# Minibinder design against a Salinicoccus GIY-YIG catalytic domain-containing protein

Target sequence: MVKEYLEDKKLMKSIISKYACDLGNIWEKSHMENFKLTIINKNNHRSIDFKKLKHDLNSVYDIQFGHQLKGIYMLFKDDDLFIIGNSRENIYKQLKTDFRKDEGFTQLLESNDIKLSVIRMHDMDSIHNARLEAVITDIYTKLFKAKLAQEYELKI

Starting minibinder: HPPGRRAFTPRQWAILQRNPRAALSFLDLLVDRYREERGRRASPRMVRALELLFRLLTPEQRRRFLDENPEKRDRWAEVYEAVIGAQ

Structure prediction before any mutation:
Amino acid sequence: MVKEYLEDKKLMKSIISKYACDLGNIWEKSHMENFKLTIINKNNHRSIDFKKLKHDLNSVYDIQFGHQLKGIYMLFKDDDLFIIGNSRENIYKQLKTDFRKDEGFTQLLESNDIKLSVIRMHDMDSIHNARLEAVITDIYTKLFKAKLAQEYELKI
Amino acid sequence: HPPGRRAFTPRQWAILQRNPRAALSFLDLLVDRYREERGRRASPRMVRALELLFRLLTPEQRRRFLDENPEKRDRWAEVYEAVIGAQ
Repeated sequence: MVKEYLEDKKLMKSIISKYACDLGNIWEKSHMENFKLTIINKNNHRSIDFKKLKHDLNSVYDIQFGHQLKGIYMLFKDDDLFIIGNSRENIYKQLKTDFRKDEGFTQLLESNDIKLSVIRMHDMDSIHNARLEAVITDIYTKLFKAKLAQEYELKI
Repeated sequence: HPPGRRAFTPRQWAILQRNPRAALSFLDLLVDRYREERGRRASPRMVRALELLFRLLTPEQRRRFLDENPEKRDRWAEVYEAVIGAQ
């Protein structure tokens, strides 16, 4: 599905380049890091272990001293891309807010297999971050629609 | 009724709720299929999917899509009336 495409860097570059050549090049030079989210279940309340997430992110990025982790994030529920977003400031802080306030994020807590992928865009301005997120979202949307249409025996 | 008769799985529904572009795009496909034979080949599952997607999307979201795709207005209105207007 989308995860398989994201793991094939050359294929994904080719697809993204059809939207914009400069974004294909940005994708090619980017690095995607993967993390497994740990669930805490206390008093029938499920939440993300953000202390562990901060530790895991620090093993790759330096966020412990307030350093901003900018870029694209993707959340997978049972290996299916469920949420894609971006942050111009701090992905870690954005995720903490979203898991507390956003109903779509809290739906992820129904699973025991939640994964996070991060594409850091430290060297790019926010417009390139938003453009690349939009392209990846469109690819995801088209693949989801195609699979659903096949289930309903519809031609695209 | 078999479990496979629901319009969308919970996973599919959660994705559609969070991704209006996917909901709009798939709704458009269903509208076109429903019209091909004036609903005669529309399964109960397809009718339920049409109903759910028309209700999921706000009037503003539907209007913006149709403003960008004016050739689709009449067919969407026809199917909306057939599916939502039919109680």

All structures and outcomes here come from computational prediction, and none was measured experimentally.

## Design 1: A7I and L29P

The predicted effect of A7I with L29P was strongly negative. The binder's Ala7 had made a backbone hydrogen bond to target Tyr152, and its Leu29 had rested against target Lys145, but the variant had no reliable binding pose. Proline may have disrupted helix 2, although the mutations were not separated.

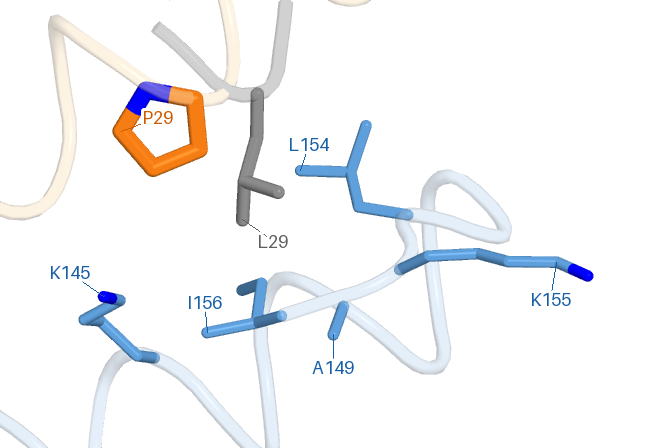
L29P near target Lys145, Ala149 and Leu154, with the old side chain gray, the new one orange and target residues blue. Each close-up shows one of several predicted models, with close polar atoms joined by dashes; the description keeps to bonds found in a majority of the models.

## Design 2: A22Y and F26Q

Together, A22Y and F26Q were predicted to destabilize the complex severely. In helix 2, Ala22 had sat against target Phe144, while Phe26 had covered target Leu148, Ala149, Tyr152 and Leu154. No convincing pose remained, perhaps because tyrosine crowded a tight space or glutamine was too polar for that hydrophobic patch.

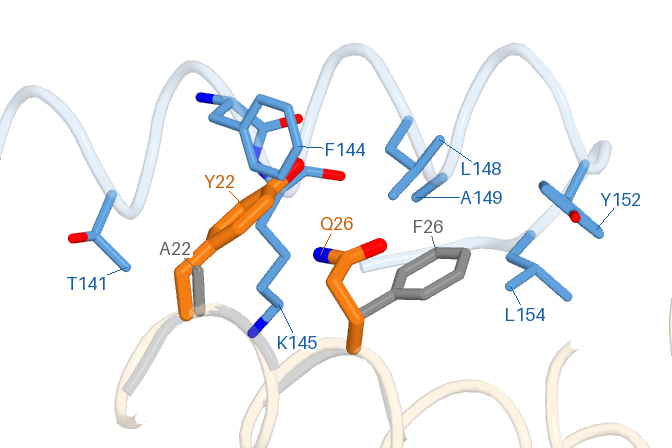
A22Y and F26Q beside target Phe144, Leu148, Tyr152 and Leu154.

## Design 3: I15T and R62L

With I15T and R62L, predicted affinity was higher, and this became the working design. Threonine kept isoleucine's packing from helix 1 against target Tyr140 and Phe144, and neither residue at position 62, in helix 4, touched the target consistently. The binder's Arg18 gained packing and a backbone hydrogen bond with target Phe82. That may have helped, but the contacts did not reveal which mutation was responsible.

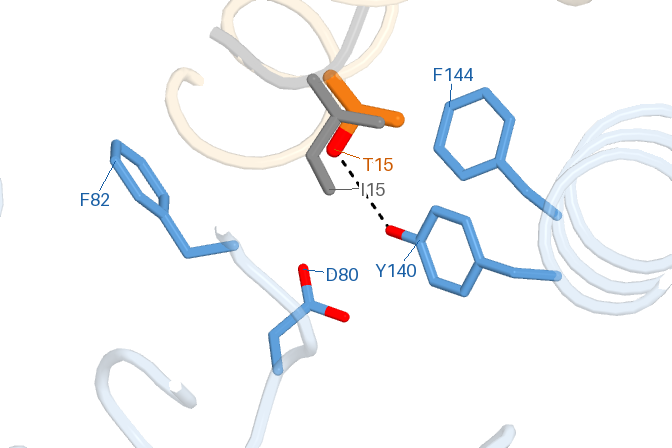
I15T beside target Phe82, Tyr140 and Phe144.

## Design 4: L29A

L29A was computed to be highly unfavorable. Leucine had packed against target Lys145, and with alanine the binder could not be placed confidently. A methyl group probably fell short of the lysine's aliphatic stem, or left helix 2 poorly supported.

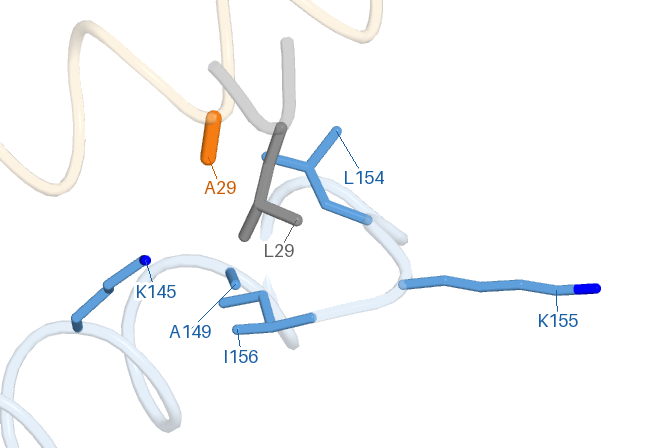
L29A near target Lys145, Ala149 and Leu154.

## Design 5: R45A and M46F

Predicted affinity fell sharply with R45A and M46F, both in helix 3. Arg45 had formed a salt bridge with target Glu151 and both hydrogen-bonded to and packed against target Tyr152, whereas Met46 had only grazed target Tyr152 and Leu154. The variant's pose was uncertain. Losing the arginine's interactions was a plausible cause, but so was the bulk of the new ring.

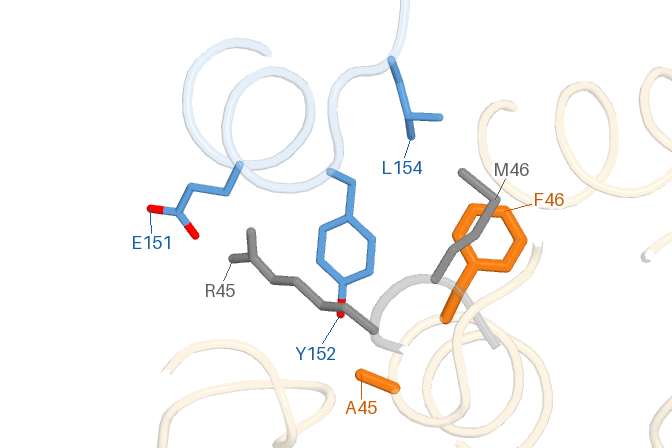
R45A and M46F beside target Glu151, Tyr152 and Leu154.

## Design 6: S25A

S25A had a negative predicted effect. Ser25, in helix 2, had packed against target Lys145 and hydrogen-bonded to it, and alanine kept only the packing. Since the two side chains differ by just a hydroxyl, the missing bond was the likely cost.

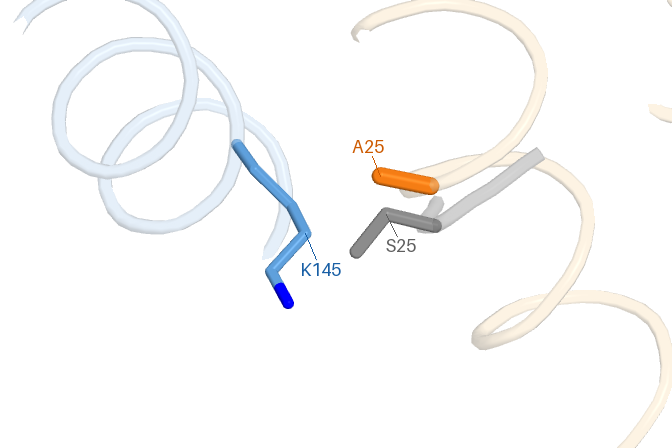
S25A beside target Lys145.

## Design 7: L30Y and R33Y

The pair L30Y and R33Y was predicted to destabilize the complex greatly. From helix 2, Arg33 had hydrogen-bonded to the backbone of target Glu153 and lain against target Leu154, while Leu30 had only brushed target Tyr152 and Leu154. No dependable pose emerged. Two rigid rings may have fitted poorly where a flexible arginine had reached the target's loop.

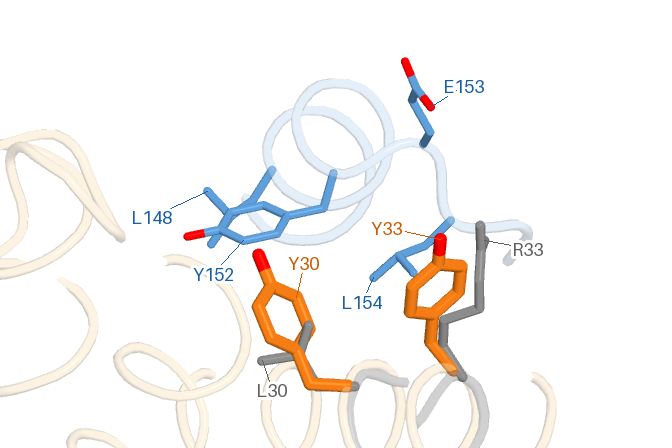
L30Y and R33Y near target Tyr152, Glu153 and Leu154.

## Design 8: N19F

N19F was predicted to stabilize the complex and was carried forward. Asn19, in the loop between helices 1 and 2, had made a hydrogen bond to target Thr141. Phenylalanine instead packed against target Phe82, Thr137, Tyr140 and Thr141, spanning a strand and a helix. Burying this surface apparently outweighed the lost bond. The binder's Phe8, Ala22 and Arg45 also gained packing against target Tyr152, Thr141 and Glu151, respectively.

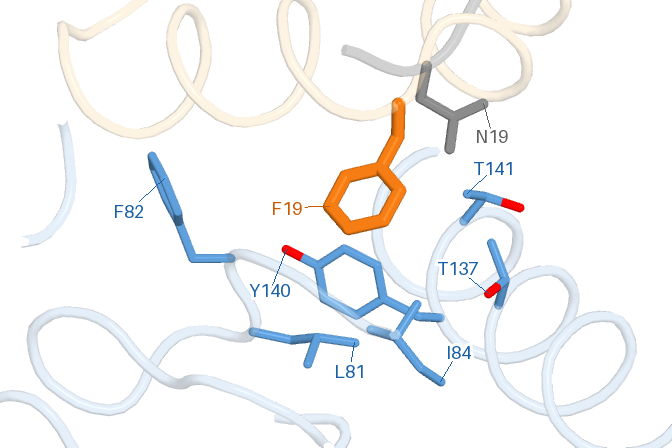
N19F among target Phe82, Thr137, Tyr140 and Thr141.

## Design 9: L29A and R45A

Combining L29A with R45A gave much lower predicted affinity. The side chains that had engaged target Lys145, Glu151 and Tyr152 were cut back to methyl groups, and no reliable pose was found. L29A had done this alone in design 4, so the result said little about Arg45.

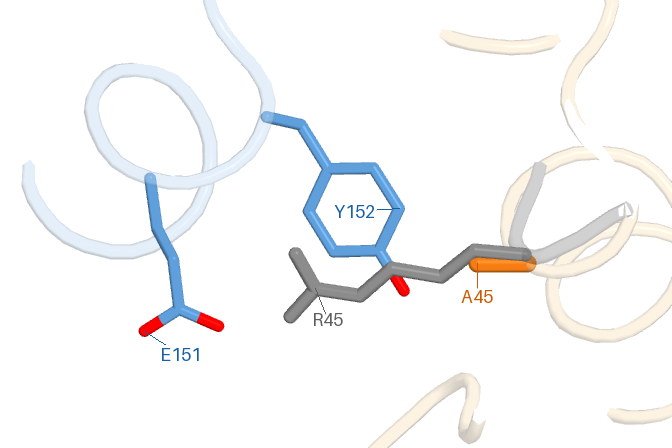
R45A beside target Glu151 and Tyr152.

## Design 10: A14E and L16F

A14E with L16F, both in helix 1, was computed to be favorable and became the working design. Ala14 had made no lasting contact, but glutamate formed a salt bridge with target Lys77 and packed on target Phe82, despite lying near the like charge of target Glu110. Phe16 kept leucine's contact with target Phe144 and also reached target Leu148. Either charge pairing or wider hydrophobic coverage could have supplied the gain.

Elsewhere, the binder's Arg11 gained a hydrogen bond to the backbone of target Leu81, while its Gln12, Ala22 and Arg45 lost packing against target Leu148, Phe144 and Glu151, respectively.

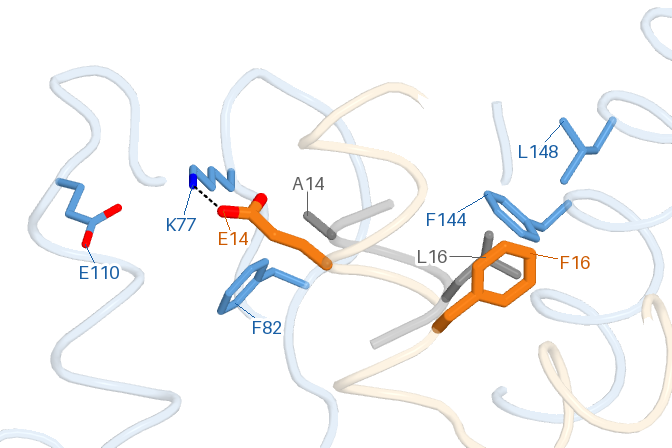
A14E and L16F near target Lys77, Phe82, Glu110, Phe144 and Leu148.

## Design 11: F19Y

For F19Y, the predicted effect was strongly negative. In the working design, Phe19 had packed against target Leu81, Phe82, Thr137 and Tyr140. Tyrosine hydrogen-bonded to the backbone of target Ile84 and packed against target Thr137, Tyr140 and Thr141, but gave up Leu81 and Phe82.

The binder's Arg11 and Arg18 gained salt bridges to target Asp78 and Asp102, respectively, while losing the Leu81 hydrogen bond and the Phe82 packing. Accommodating the hydroxyl seemed to loosen the fit along the target's strand, and the new polar contacts did not compensate.

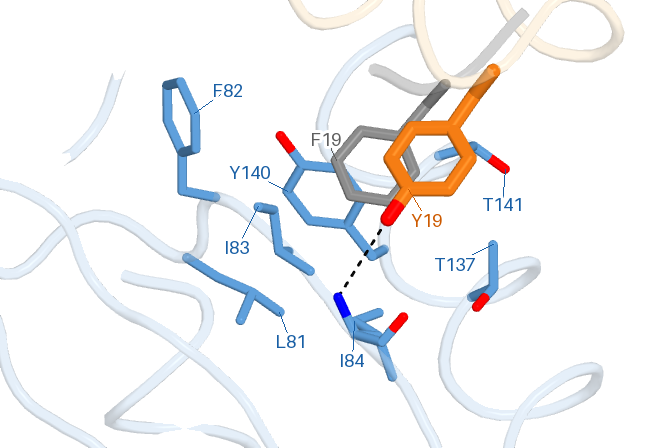
F19Y among target Leu81, Phe82, Ile84, Thr137 and Tyr140.

## Design 12: F26H

Predicted affinity was far lower with F26H. Phenylalanine had lain across target Leu148, Ala149, Tyr152 and Leu154, whereas histidine gave no well-defined pose. Its smaller, polar ring was probably a poor match for this patch, as glutamine may have been in design 2.

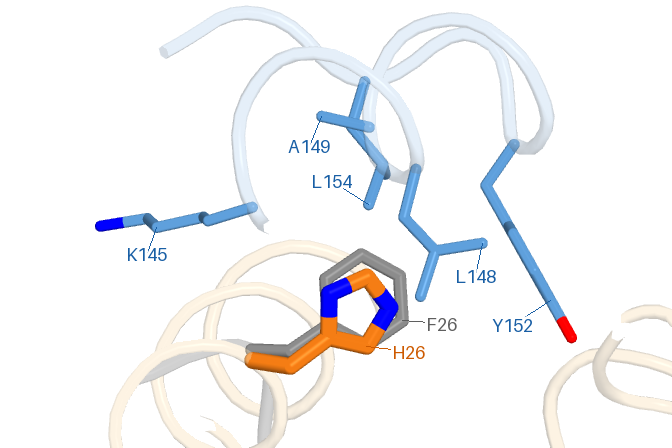
F26H near target Leu148, Ala149, Tyr152 and Leu154.

## Design 13: F19L and L29K

F19L with L29K was computed to be very unfavorable, and the binder's placement became uncertain. Leucine may have underfilled Phe19's site beside target Phe82 and Tyr140. Lysine put a positive charge where Leu29 had packed against target Lys145 and Leu154, inviting repulsion. Either could have sufficed.

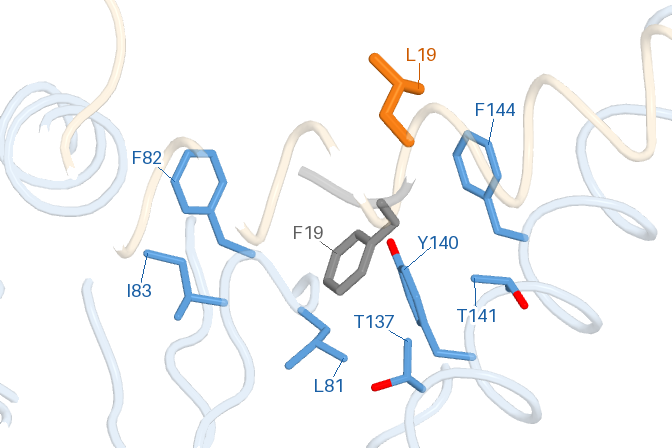
F19L among target Leu81, Phe82, Thr137 and Tyr140.

## Design 14: F16Q and R45G

A large destabilization was predicted for F16Q with R45G, which left no credible pose. Glutamine replaced the ring that had covered target Phe144 and Leu148. Glycine removed the side chain that had held target Glu151 and Tyr152, and may also have weakened helix 3. Their separate costs remained unknown.

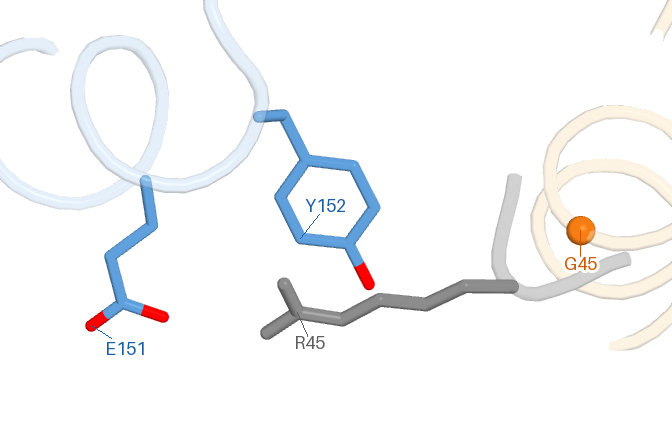
R45G beside target Glu151 and Tyr152.

## Design 15: R11N and L29I

R11N and L29I lowered predicted affinity considerably. From helix 1, Arg11 had packed and formed a salt bridge with target Asp80 and hydrogen-bonded to the backbone of target Leu81. The shorter, neutral asparagine only skimmed target Lys77, Asp78 and Asp80. Ile29 retained leucine's contacts with target Lys145 and Leu154, but the binder's Arg33 lost its bond to the backbone of target Glu153. The contacts pointed toward R11N, without excluding an effect of isoleucine's branching on helix 2.

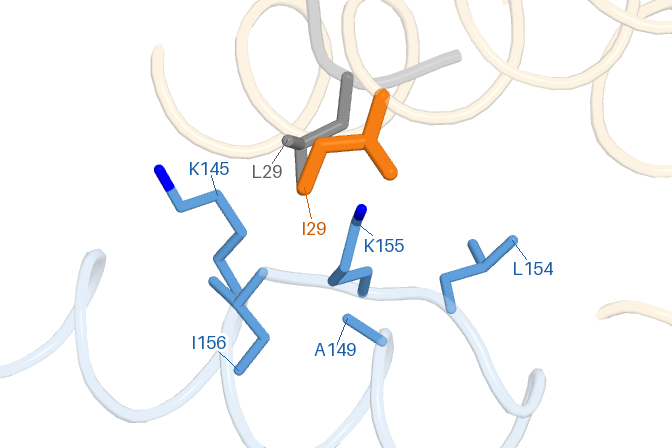
L29I near target Lys145, Ala149 and Leu154.

## Design 16: L29N

On its own, L29N had a large negative predicted effect. Leucine had packed against target Lys145 and Leu154, and the similarly sized but polar asparagine yielded no trustworthy pose. Together with L29A, this suggested that the position needed both bulk and hydrophobicity.

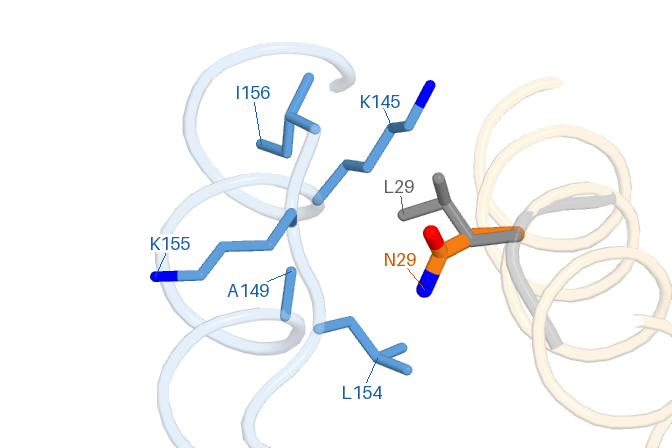
L29N near target Lys145, Ala149 and Leu154.

## Design 17: F19T and L30I

Pairing F19T with L30I was predicted to destabilize the complex markedly, and the pose was unresolved. Threonine was probably too small to replace Phe19 against target Leu81, Phe82, Thr137 and Tyr140. Leu30 had made only glancing contact with target Tyr152 and Leu154, but isoleucine could still have disturbed the binder's own packing.

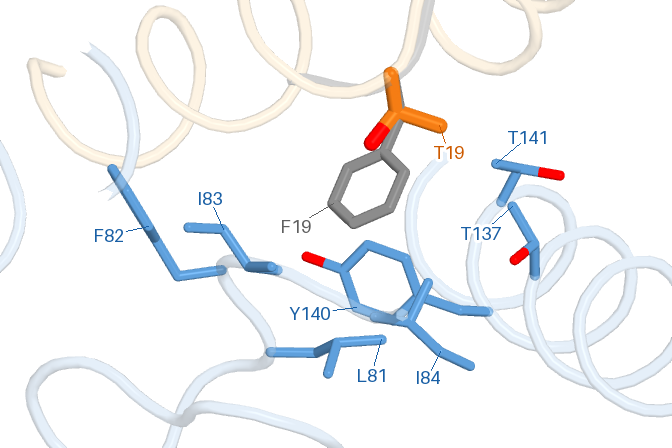
F19T among target Leu81, Phe82, Thr137 and Tyr140.

## The final design and what the predictions favor

The best overall was design 10, carrying A14E, I15T, L16F, N19F and R62L. Its predicted affinity was far higher than the starting binder's, and its interface was modelled confidently.

Final minibinder: HPPGRRAFTPRQWETFQRFPRAALSFLDLLVDRYREERGRRASPRMVRALELLFRLLTPEQLRRFLDENPEKRDRWAEVYEAVIGAQ

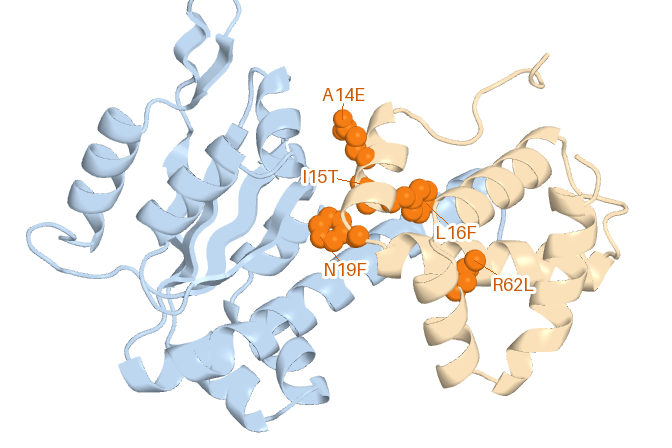
The final complex, with the target pale blue, the binder pale orange and the side chains that differ from the start as orange spheres.

The predictions favored hydrophobic binder side chains at three sites: Phe19 against target Leu81, Phe82, Thr137 and Tyr140; Phe26 against target Leu148, Ala149, Tyr152 and Leu154; and Leu29 against target Lys145 and Leu154. Single mutations supported each, and also favored Ser25 for its hydrogen bond to target Lys145.

Other preferences rested on paired mutations and were less certain. The binder's Phe16 covered target Phe144 and Leu148, and its Thr15 hydrogen-bonded to target Tyr140 in the final model. Its Arg11, Glu14 and Arg45 paired with target Asp80, Lys77 and Glu151, respectively, and its Arg33 reached the backbone of target Glu153.

The predictions argued against a hydroxyl on the ring at binder position 19, polar residues at 26, and small or polar residues at 29. More tentatively, they disfavored replacing the interface arginines or adding bulk at positions 22, 30 and 46.